# Editing a minibinder against a Ref family nuclease

The target is the Ref family recombination enhancement nuclease from Edwardsiella tarda.

Target sequence: MAISTIERLEKARKTQEKAREKALARQQDPAYIAKQREKQAAARIRAYERAKVRLAEKRSQPPKKTIPKAPITSRGMKGRTPSAIERRHMDRVGALPCIACLLFGVTTYPISLHHTAGRVDADAHMKVLPLCDHHHQHAAPAEVRAMYPWLIPIHADMAIGGKSAFSAAVASEQHLLSVVDLYLASGTLS

Starting binder: NRRRREGLTPAQKKLLAILEELRATPRENMIAAQKKSGEKDMEEQIRKTDEVFAELEEMVEKLQ

In silico complex, binder last:
């Protein structure tokens, strides 16, 4: 390996270390901490109000997607009916914005729930992610994806996306489930 | 931060480790997009992501 390559790697490491030091020092400042907590509270209120609007819209329309009518091998298509505990969990997750967009500092609605595990898994309805349409099922237009290369759907859409591509662009499903649980735990309604 | 992490439970430490691993991917992808485009400035987006992770870390530390 050339010495100039080693020097570039060393400079990049020092730059990243300095940026990390600045971020840590800022995080210790009481005024900064108070401001960040205020921002979090405001964002949580906005998300809650948006979820209320979504729920009001759903309640004004009869639900038609709750129970599968076909008694086929539907366990592979729809899975089991959620228990009361699981339904409560899914409702709480459904009130969150897109968990993928949040990692990029963006609050995005509406969302739908993505089941990260197979539908026959005993915990399937507890392992759900709130994702916007472009992170969930449908690729954004090419010009949008050029501006936001991480806007990759976890379900492949016309050869764009899929679990592997989504994980490389955003995060693993397991890590995102942990972030969802963190937001729910900080909520206070549990 | 060294002082905050001494009183953390094993679950909190695991969550912080998860957040540390998790933040690298969005940051690296935004930096790569900036390099490829040459036209796009991802500095604001990177800053927003850093703020999100700082908030997530505070949420983890407050769980104790």
């Amino acid at each position: 390996m050339a010495i100039s390559t080693i020097e570039r790697l060393e400079k990049a490491r020092k730059t990243q270390e300095k940026a990390r030091e600045k971020a840590l020092a800022r995080q210790q400042d009481p005024a900064y901490i108070a401001k960040q907590r205020e921002k979090q509270a405001a964002a949580r209120i906005r998300a809650y109000e948006r979820a209320k609007v979504r729920l009001a819209e759903k309640r004004s329309q009869p639900p038609k997607k709750t129970i599968p009518k076909a008694p086929i091998t539907s366990r592979g298509m729809k899975g089991r009916t959620p228990s009361a505990i699981e339904r409560r969990h899914m409702d709480r997750v459904g009130a969150l914005p897109c968990i993928a967009c949040l990692l990029f500092g963006v609050t995005t609605y509406p969302i739908s729930l993505h089941h990260t595990a197979g539908r026959v898994d005993a915990d399937a309805h507890m392992k759900v992610l709130p994702l916007c349409d472009h992170h969930h099922q449908h690729a954004a237009p090419a010009e949008v994806r050029a501006m936001y290369p991480w806007l990759i759907p976890i379900h492949a859409d016309m050869a764009i996306g899929g679990k592997s591509a989504f994980s490389a662009a955003v995060a693993s499903e397991q890590h995102l489930l942990s972030v969802v649980d963190l937001y729910l735990a900080s909520g206070t309604l549990s | 931060n060294r002082r905050r992490r001494e009183g953390l439970t094993p679950a909190q430490k695991k969550l912080l480790a998860i957040l540390e691993e998790l933040r690298a991917t969005p940051r690296e992808n935004m930096i790569a997009a900036q390099k490829k485009s040459g036209e796009k400035d991802m500095e604001e987006q990177i800053r927003k992501t850093d703020e999100v992770f700082a908030e997530l870390e505070e949420m983890v530390e407050k769980l104790q």

Every structure and binding effect described here is a computational prediction, not a measurement.

## Step 1: Lys40Ser + Glu58Asp

In the starting binder, our current lead, Lys40 rests against target Met147 and Glu58 grazes target Gln27. Is shortening both likely to hurt the interaction?

Result: No, predicted binding stays about the same. Neither new residue keeps a steady contact, while binder Met59 picks up target Thr188. The old contacts look dispensable.

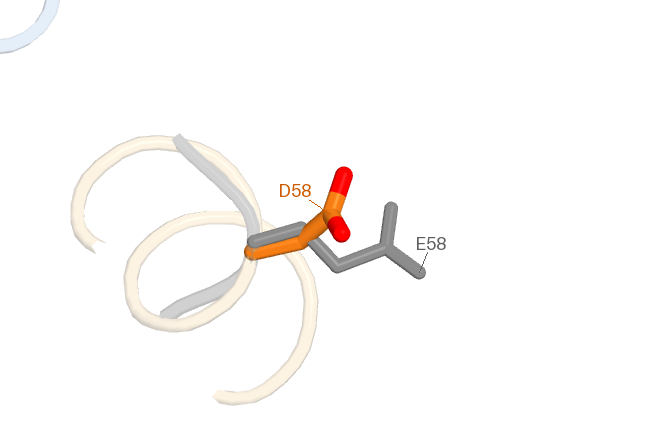
Glu58Asp, with the old side chain gray and the new one orange; target residues, blue in these close-ups, are too distant to appear. Here and below, any dashes link polar atoms that lie close in one sampled model; the description keeps to bonds found in a majority of the models.

## Step 2: Glu51Gln + Leu56Glu + Glu58Pro + Met59Glu

Binder Leu56 and Met59 share target Leu182 and Tyr183, and Leu56 also reaches target Val179. Glu58 has only its light contact, and Glu51 has none. Could these edits boost binding?

Result: No, predicted binding drops sharply, and no reliable complex forms. Charges on a greasy patch and a proline inside the binder's second helix are both plausible causes.

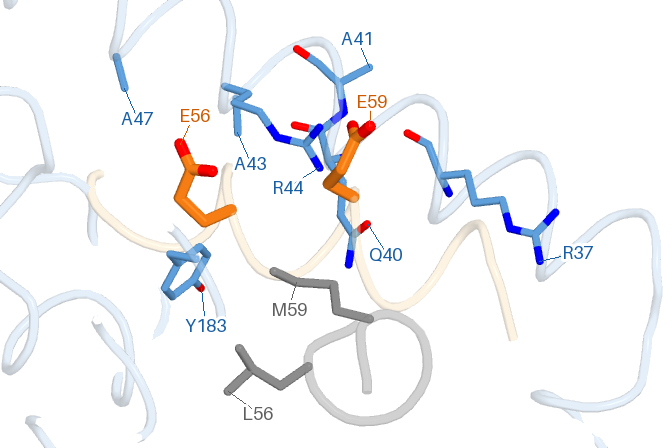
Leu56Glu and Met59Glu overlaid on the lead's pose, with target residues including Arg44 and Tyr183.

## Step 3: Asn1Tyr + Phe53His + Glu55Gln + Leu63Phe

Binder Phe53 sits on target Leu103, and Leu63 brushes target Leu182 and Ala185. Asn1 and Glu55 have no steady partner. Does this variant retain, exceed or fall short of the lead's binding?

Result: It is predicted to fall far short. Phe63 packs more fully, but the binder shifts, His53 loses target Leu103, and binder Thr49 loses its hydrogen bond to that residue's backbone. Histidine may be too polar here.

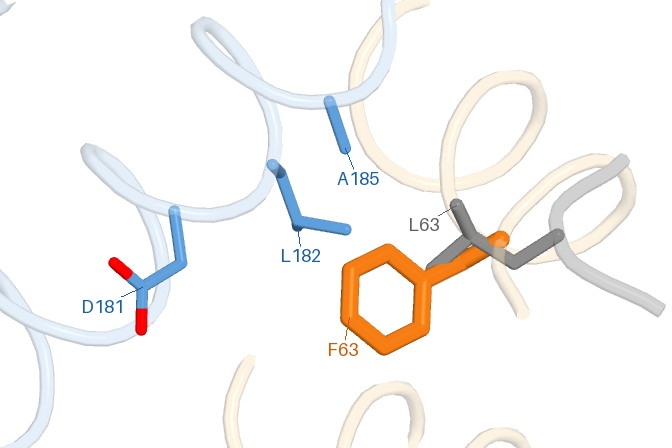
Leu63Phe beside target Asp181, Leu182 and Ala185.

## Step 4: Gln45Ser

Binder Gln45 hydrogen-bonds to the backbone of target Phe104 and leans on target Trp150. Will serine weaken the interaction?

Result: No, it probably stays level. The pose shifts and Ser45 only skims target Phe104, which suggests the glutamine's hydrogen bond adds little.

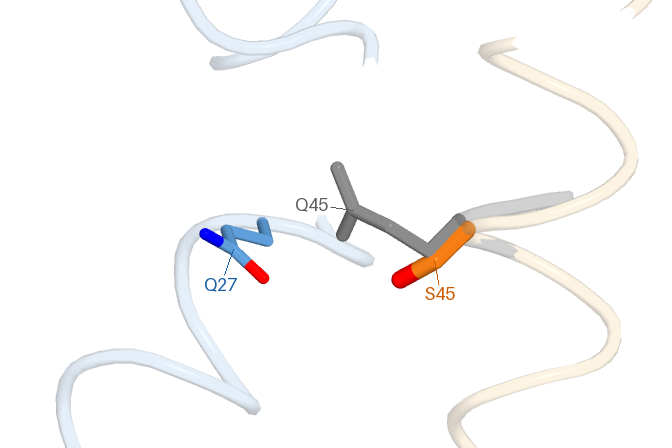
Gln45Ser, shown with target Gln27.

## Step 5: Thr25Trp + Phe53Trp + Glu55Tyr + Leu56Ile

Binder Thr25 touches target Val170, Phe53 covers target Leu103, and Leu56 lies on the target's Val179, Leu182 and Tyr183 patch. Glu55 is free. Could this set raise affinity?

Result: No, predicted affinity is far lower, with no dependable pose. Two tryptophans may overcrowd the interface, though the four edits cannot be separated.

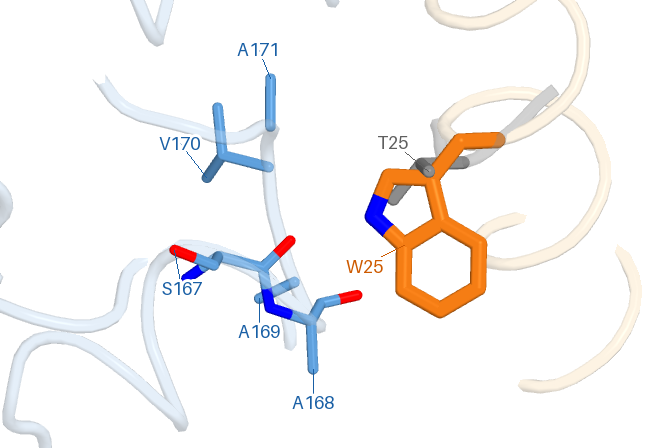
Thr25Trp overlaid on the lead's pose, by target Ser167 through Ala171.

## Step 6: Leu15Pro + Glu21Asp + Glu51Arg + Leu56Ile

Binder Leu15 and Glu21 lightly touch target Ser178 and His175, respectively. Glu51 has no partner, while Leu56 has three. Does the variant match, beat or trail the lead?

Result: It trails badly in predicted binding. Asp21 settles against target His175, but in the shifted pose Ile56 keeps only target Tyr183. Isoleucine's branching may fit poorly, and Pro15 probably strains the first helix.

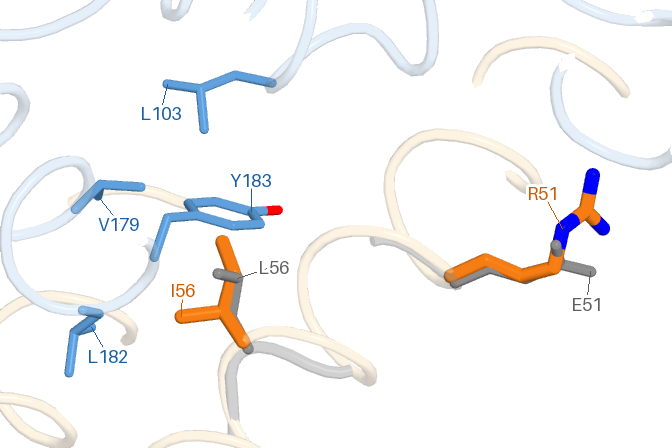
Leu56Ile and Glu51Arg, with target Leu103, Val179, Leu182 and Tyr183.

## Step 7: Met30Trp + Thr49Phe + Val52Leu + Leu56Tyr

Binder Met30 lies against target Phe104 and Trp150, and Thr49 bonds to the target's Leu103 backbone. Val52 skims target Leu102, Gly105 and Tyr183, near Leu56's patch. Is enlarging all four likely to hurt?

Result: Yes, heavily, according to the prediction, which finds no convincing pose. The added bulk may not fit, and phenylalanine lacks threonine's hydrogen-bonding hydroxyl.

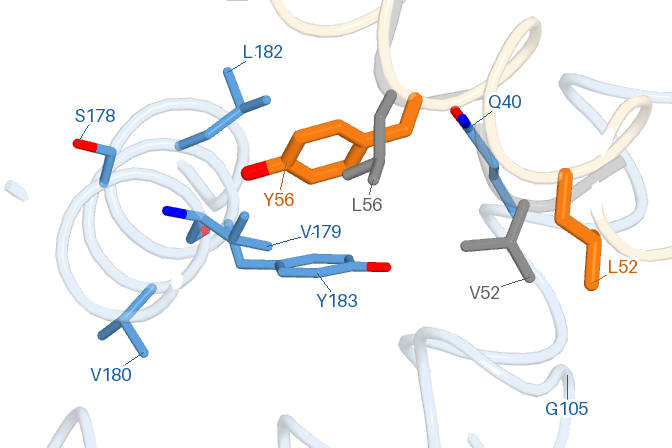
Leu56Tyr and Val52Leu overlaid on the lead's pose, near target Gly105, Val179, Leu182 and Tyr183.

## Step 8: Phe53Tyr + Ala54Leu + Met59Leu + Val60Ile

Binder Phe53 contacts target Leu103, Met59 and Val60 share target Leu182, and Met59 also meets target Tyr183. Ala54 has no partner. Could these edits strengthen binding?

Result: No, they likely reduce it. The pose shifts, yet all those contacts survive and Leu59 adds target Ser186, so the contacts do not explain the decline.

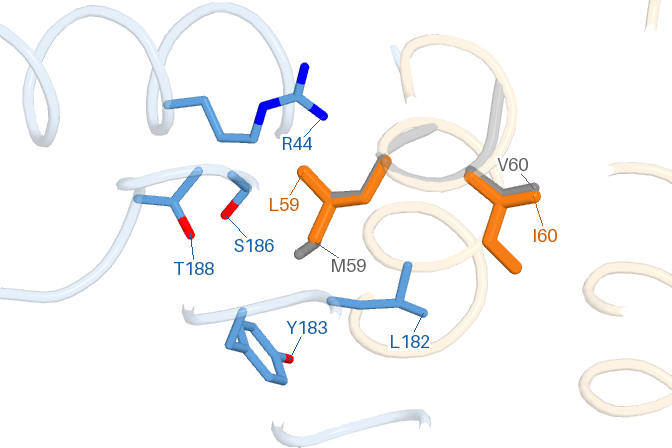
Met59Leu and Val60Ile, with target Arg44, Leu182, Tyr183, Ser186 and Thr188.

## Step 9: Ile18Leu

Binder Ile18 rests on target His175 and Ser178. Does leucine retain, exceed or fall short of the lead's binding?

Result: It is predicted to retain it. Leu18 keeps both partners despite a shift in pose, so this spot seems to accept either shape. Ile18 stays in the lead.

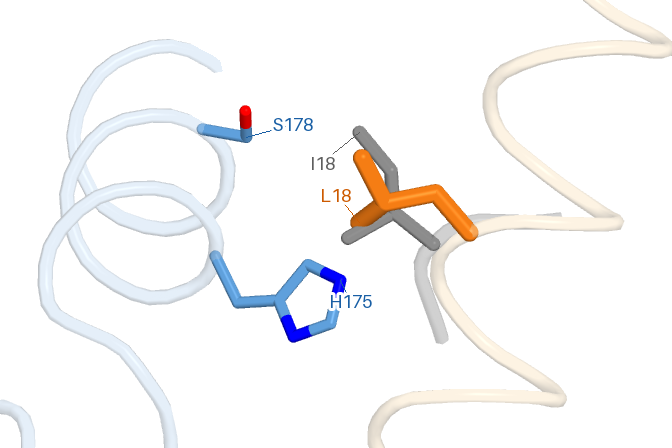
Ile18Leu against target His175 and Ser178.

## Step 10: Met30Phe

Binder Met30 meets two target aromatics, Phe104 and Trp150. Would a ring here harm the interaction?

Result: No, predicted binding is about level. Phe30 keeps both partners, but the binder moves: its Leu22 leaves target Leu103, its Met42 leaves target Trp150, and its Asn29 loses a hydrogen bond to target Ala168. Any benefit from the ring may be offset by these losses.

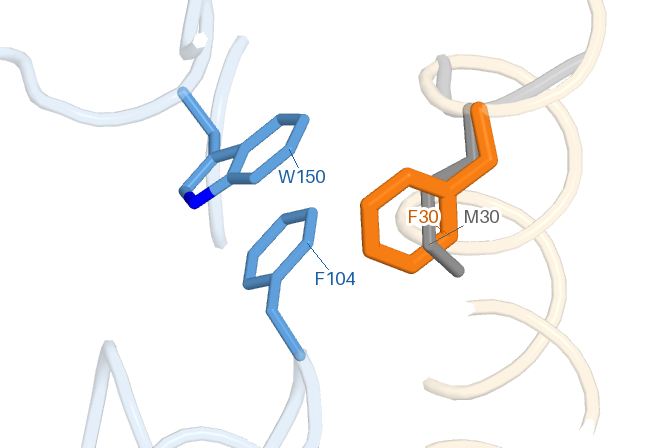
Met30Phe against target Phe104 and Trp150.

## Step 11: Leu22Asn + Met30Phe + Lys40Arg + Glu58Ala

Binder Leu22 nestles among target Leu103, Ala171 and His175. Met30 meets the target's aromatic pair, Lys40 touches target Met147, and Glu58 grazes target Gln27. Could this combination improve binding?

Result: No, predicted binding falls steeply and no trustworthy pose emerges. Phe30 was tolerated alone, as were other edits at 40 and 58, so suspicion falls on polar Asn22 in a largely hydrophobic niche.

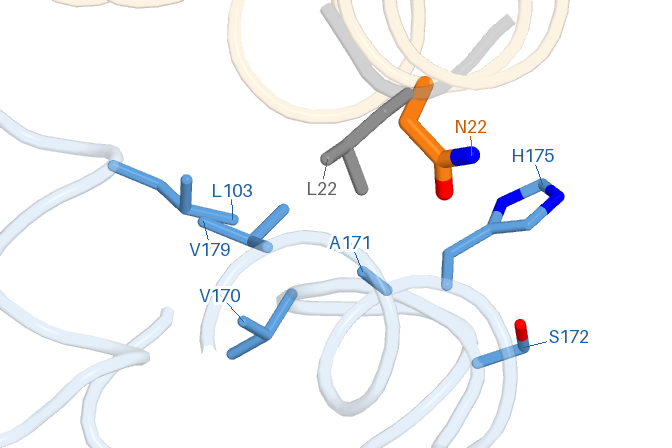
Leu22Asn overlaid on the lead's pose, near target Leu103, Ala171 and His175.

## Step 12: Leu56Ala + Val60Glu

Binder Leu56 and Val60 both press on target Leu182, with Leu56 also covering target Val179 and Tyr183. Does this variant keep pace with the lead, pass it or fall behind?

Result: It falls far behind in predicted binding, with no reliable placement. Alanine probably leaves the patch uncovered, while glutamate brings a charge up to it.

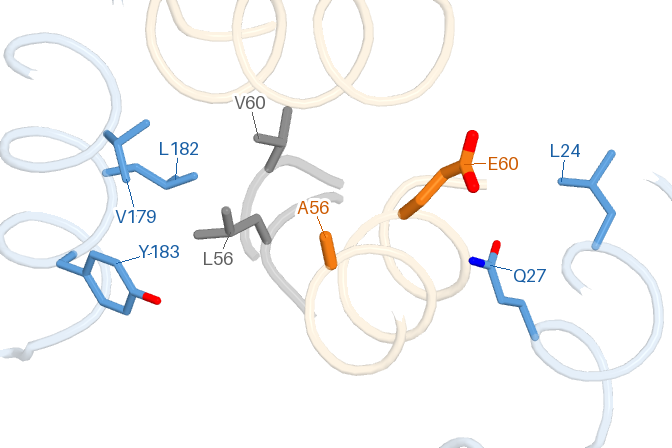
Leu56Ala and Val60Glu overlaid on the lead's pose, near target Val179, Leu182 and Tyr183.

## Step 13: Met30Leu

Binder Met30 lies against target Phe104 and Trp150. Is leucine here likely to hurt the interaction?

Result: No, it should actually help, and this variant becomes the current lead. Leu30 keeps both partners. As the pose adjusts, binder Thr25, Pro26 and Asn29 gain target Ala169, Leu103 and Trp150, respectively, although binder Asn29's bond to target Ala168 and binder Met42's contact with target Trp150 go. Compact leucine may let the first helix seat more snugly than methionine or phenylalanine does.

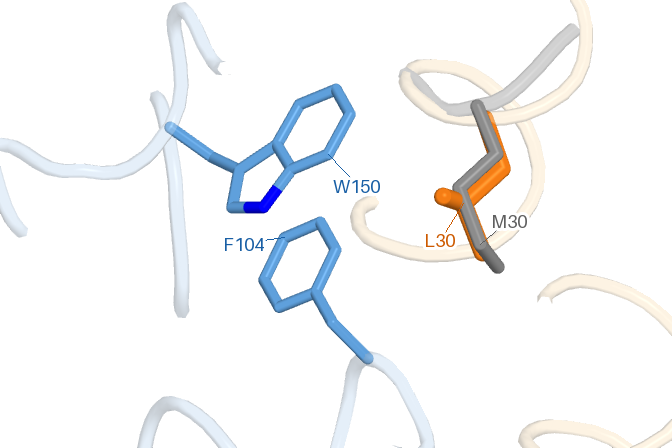
Met30Leu against target Phe104 and Trp150.

## Step 14: Asp41Glu

Binder Asp41 has no steady target contact. Could a longer acidic side chain boost affinity?

Result: No, affinity likely stays level, and the edit is left out. Glu41 only brushes target Ile45, apparently too little to matter.

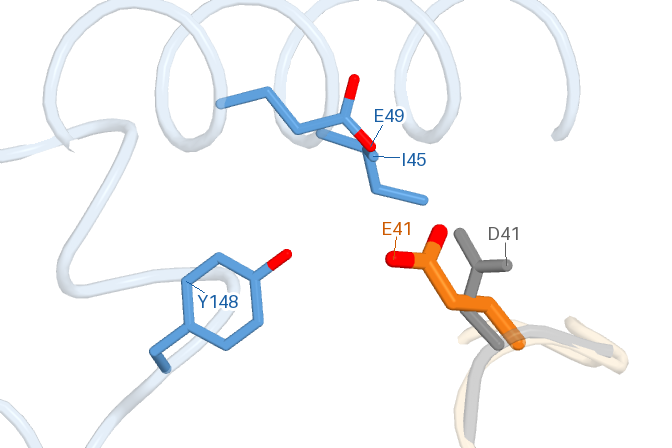
Asp41Glu, with target Ile45, Glu49 and Tyr148.

## Step 15: Ile18Met + Lys40Pro + Met42Phe + Glu55Gln

In the current lead, binder Ile18 touches target His175 and Met42 touches target Tyr148. Lys40 and Glu55 have no steady partners. Does the variant retain, exceed or fall short of the lead's binding?

Result: It is predicted to exceed it, and all four edits carry forward. In the adjusted pose, Met18 adds target Ser178, Phe42 spans target Tyr148 and Trp150, and binder Val52 gains target Leu102. Pro40 and Gln55 make no steady contact. Aromatic packing by Phe42 is a plausible contributor, but no edit is tested alone.

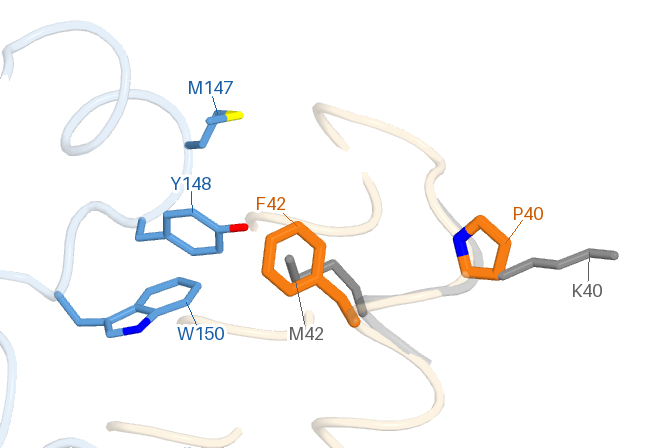
Met42Phe and Lys40Pro, with target Met147, Tyr148 and Trp150.

## Step 16: Leu15Met + Met18Leu + Glu21Met + Phe42Leu

Binder Leu15 and Glu21 skim target Leu182 and His175, respectively. Met18 covers target His175 and Ser178, and Phe42 spans target Tyr148 and Trp150. Are these swaps likely to hurt?

Result: Yes, predicted binding is much weaker. Met15 and Met21 pack more fully, but Leu18 drops target Ser178 and Leu42 only grazes target Trp150. The binder shifts, and its Thr49 loses the bond to target Leu103. Leu18 was harmless in an earlier lead, so losing the ring at 42 may matter more.

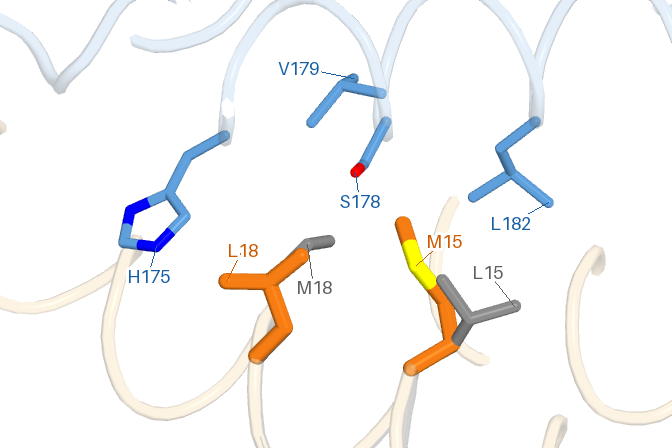
Leu15Met and Met18Leu, with target His175, Ser178, Val179 and Leu182.

## Step 17: Pro26Tyr + Leu30Trp + Thr49Ile + Phe53Val

All four binder positions gather around target Leu103 and Phe104. Pro26 touches both, Phe53 the first, and Leu30 the second plus target Trp150. Thr49 bonds to the target backbone from Leu103 to Gly105. Could these edits tighten binding?

Result: No, they are predicted to weaken it greatly. In a shifted pose, Trp30 and Val53 lose steady contact, Tyr26 keeps only target Phe104, and Ile49 packs without hydrogen bonding. Tryptophan may be too large for its spot and valine too short.

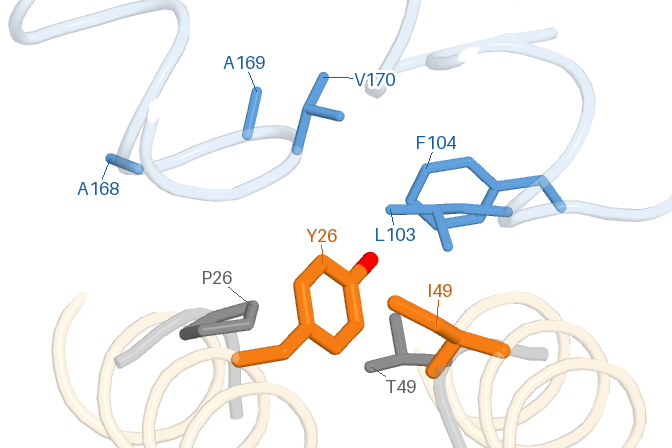
Pro26Tyr and Thr49Ile, with target Leu103, Phe104 and Ala168 through Val170.

## Step 18: Asp41Glu + Thr49Ser

Binder Asp41 has no steady partner, while Thr49 bonds to the backbone of target Leu103, Phe104 and Gly105. Does this pair match, beat or trail the current lead?

Result: It beats it in predicted binding and becomes the lead. Glu41 now hydrogen-bonds to target Tyr148, and Ser49 keeps the bond to target Leu103 while packing on target Phe104. As the pose shifts, binder Phe42 gains target Met147 and binder Gln45 loses its backbone bond. Glu41 made little difference in an earlier lead, so its benefit, if any, may depend on Phe42 or the smaller Ser49.

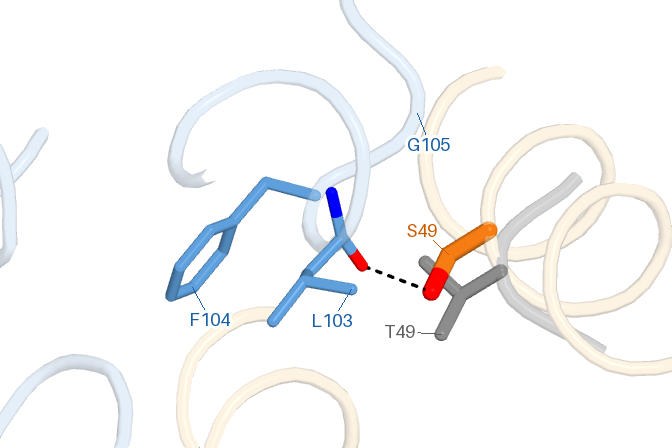
Thr49Ser beside target Leu103, Phe104 and Gly105.

## The final design

The best design is the one from step 18, carrying Ile18Met + Met30Leu + Lys40Pro + Asp41Glu + Met42Phe + Thr49Ser + Glu55Gln. It is predicted to bind far better than the start, with a confidently modelled interface.

Final sequence: NRRRREGLTPAQKKLLAMLEELRATPRENLIAAQKKSGEPEFEEQIRKSDEVFAQLEEMVEKLQ

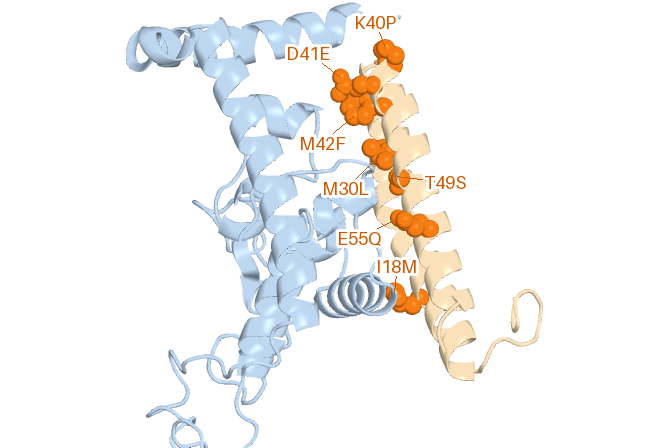
The final complex, with the target pale blue, the binder pale orange and side chains that differ from the start as orange spheres.

## What this target wants

The predictions favor closely fitted hydrophobic side chains on two binder helices. Around target Leu103, that means binder Leu22, Pro26 and Phe53. Target Phe104 and Trp150 take leucine at binder position 30 best, the clearest gain from a single edit. Target Met147, Tyr148 and Trp150 appear to suit an aromatic at binder position 42, with Glu41 supplying a hydrogen bond alongside.

At target Val179, Leu182 and Tyr183, the predictions favor keeping binder Leu56, backed by Met59 and Val60. Every variant replacing Leu56 fares far worse, though always with other edits present. Binder position 49 seems to need a small hydroxyl-bearing side chain for the target's Leu103 backbone. Position 18 accepts several medium-sized hydrophobic residues, and 40 and 45 look forgiving.

The changes to avoid, inferred from grouped edits, are polar or charged residues on the hydrophobic patches, tryptophans in close-fitting sites, and new prolines in the middle of a helix.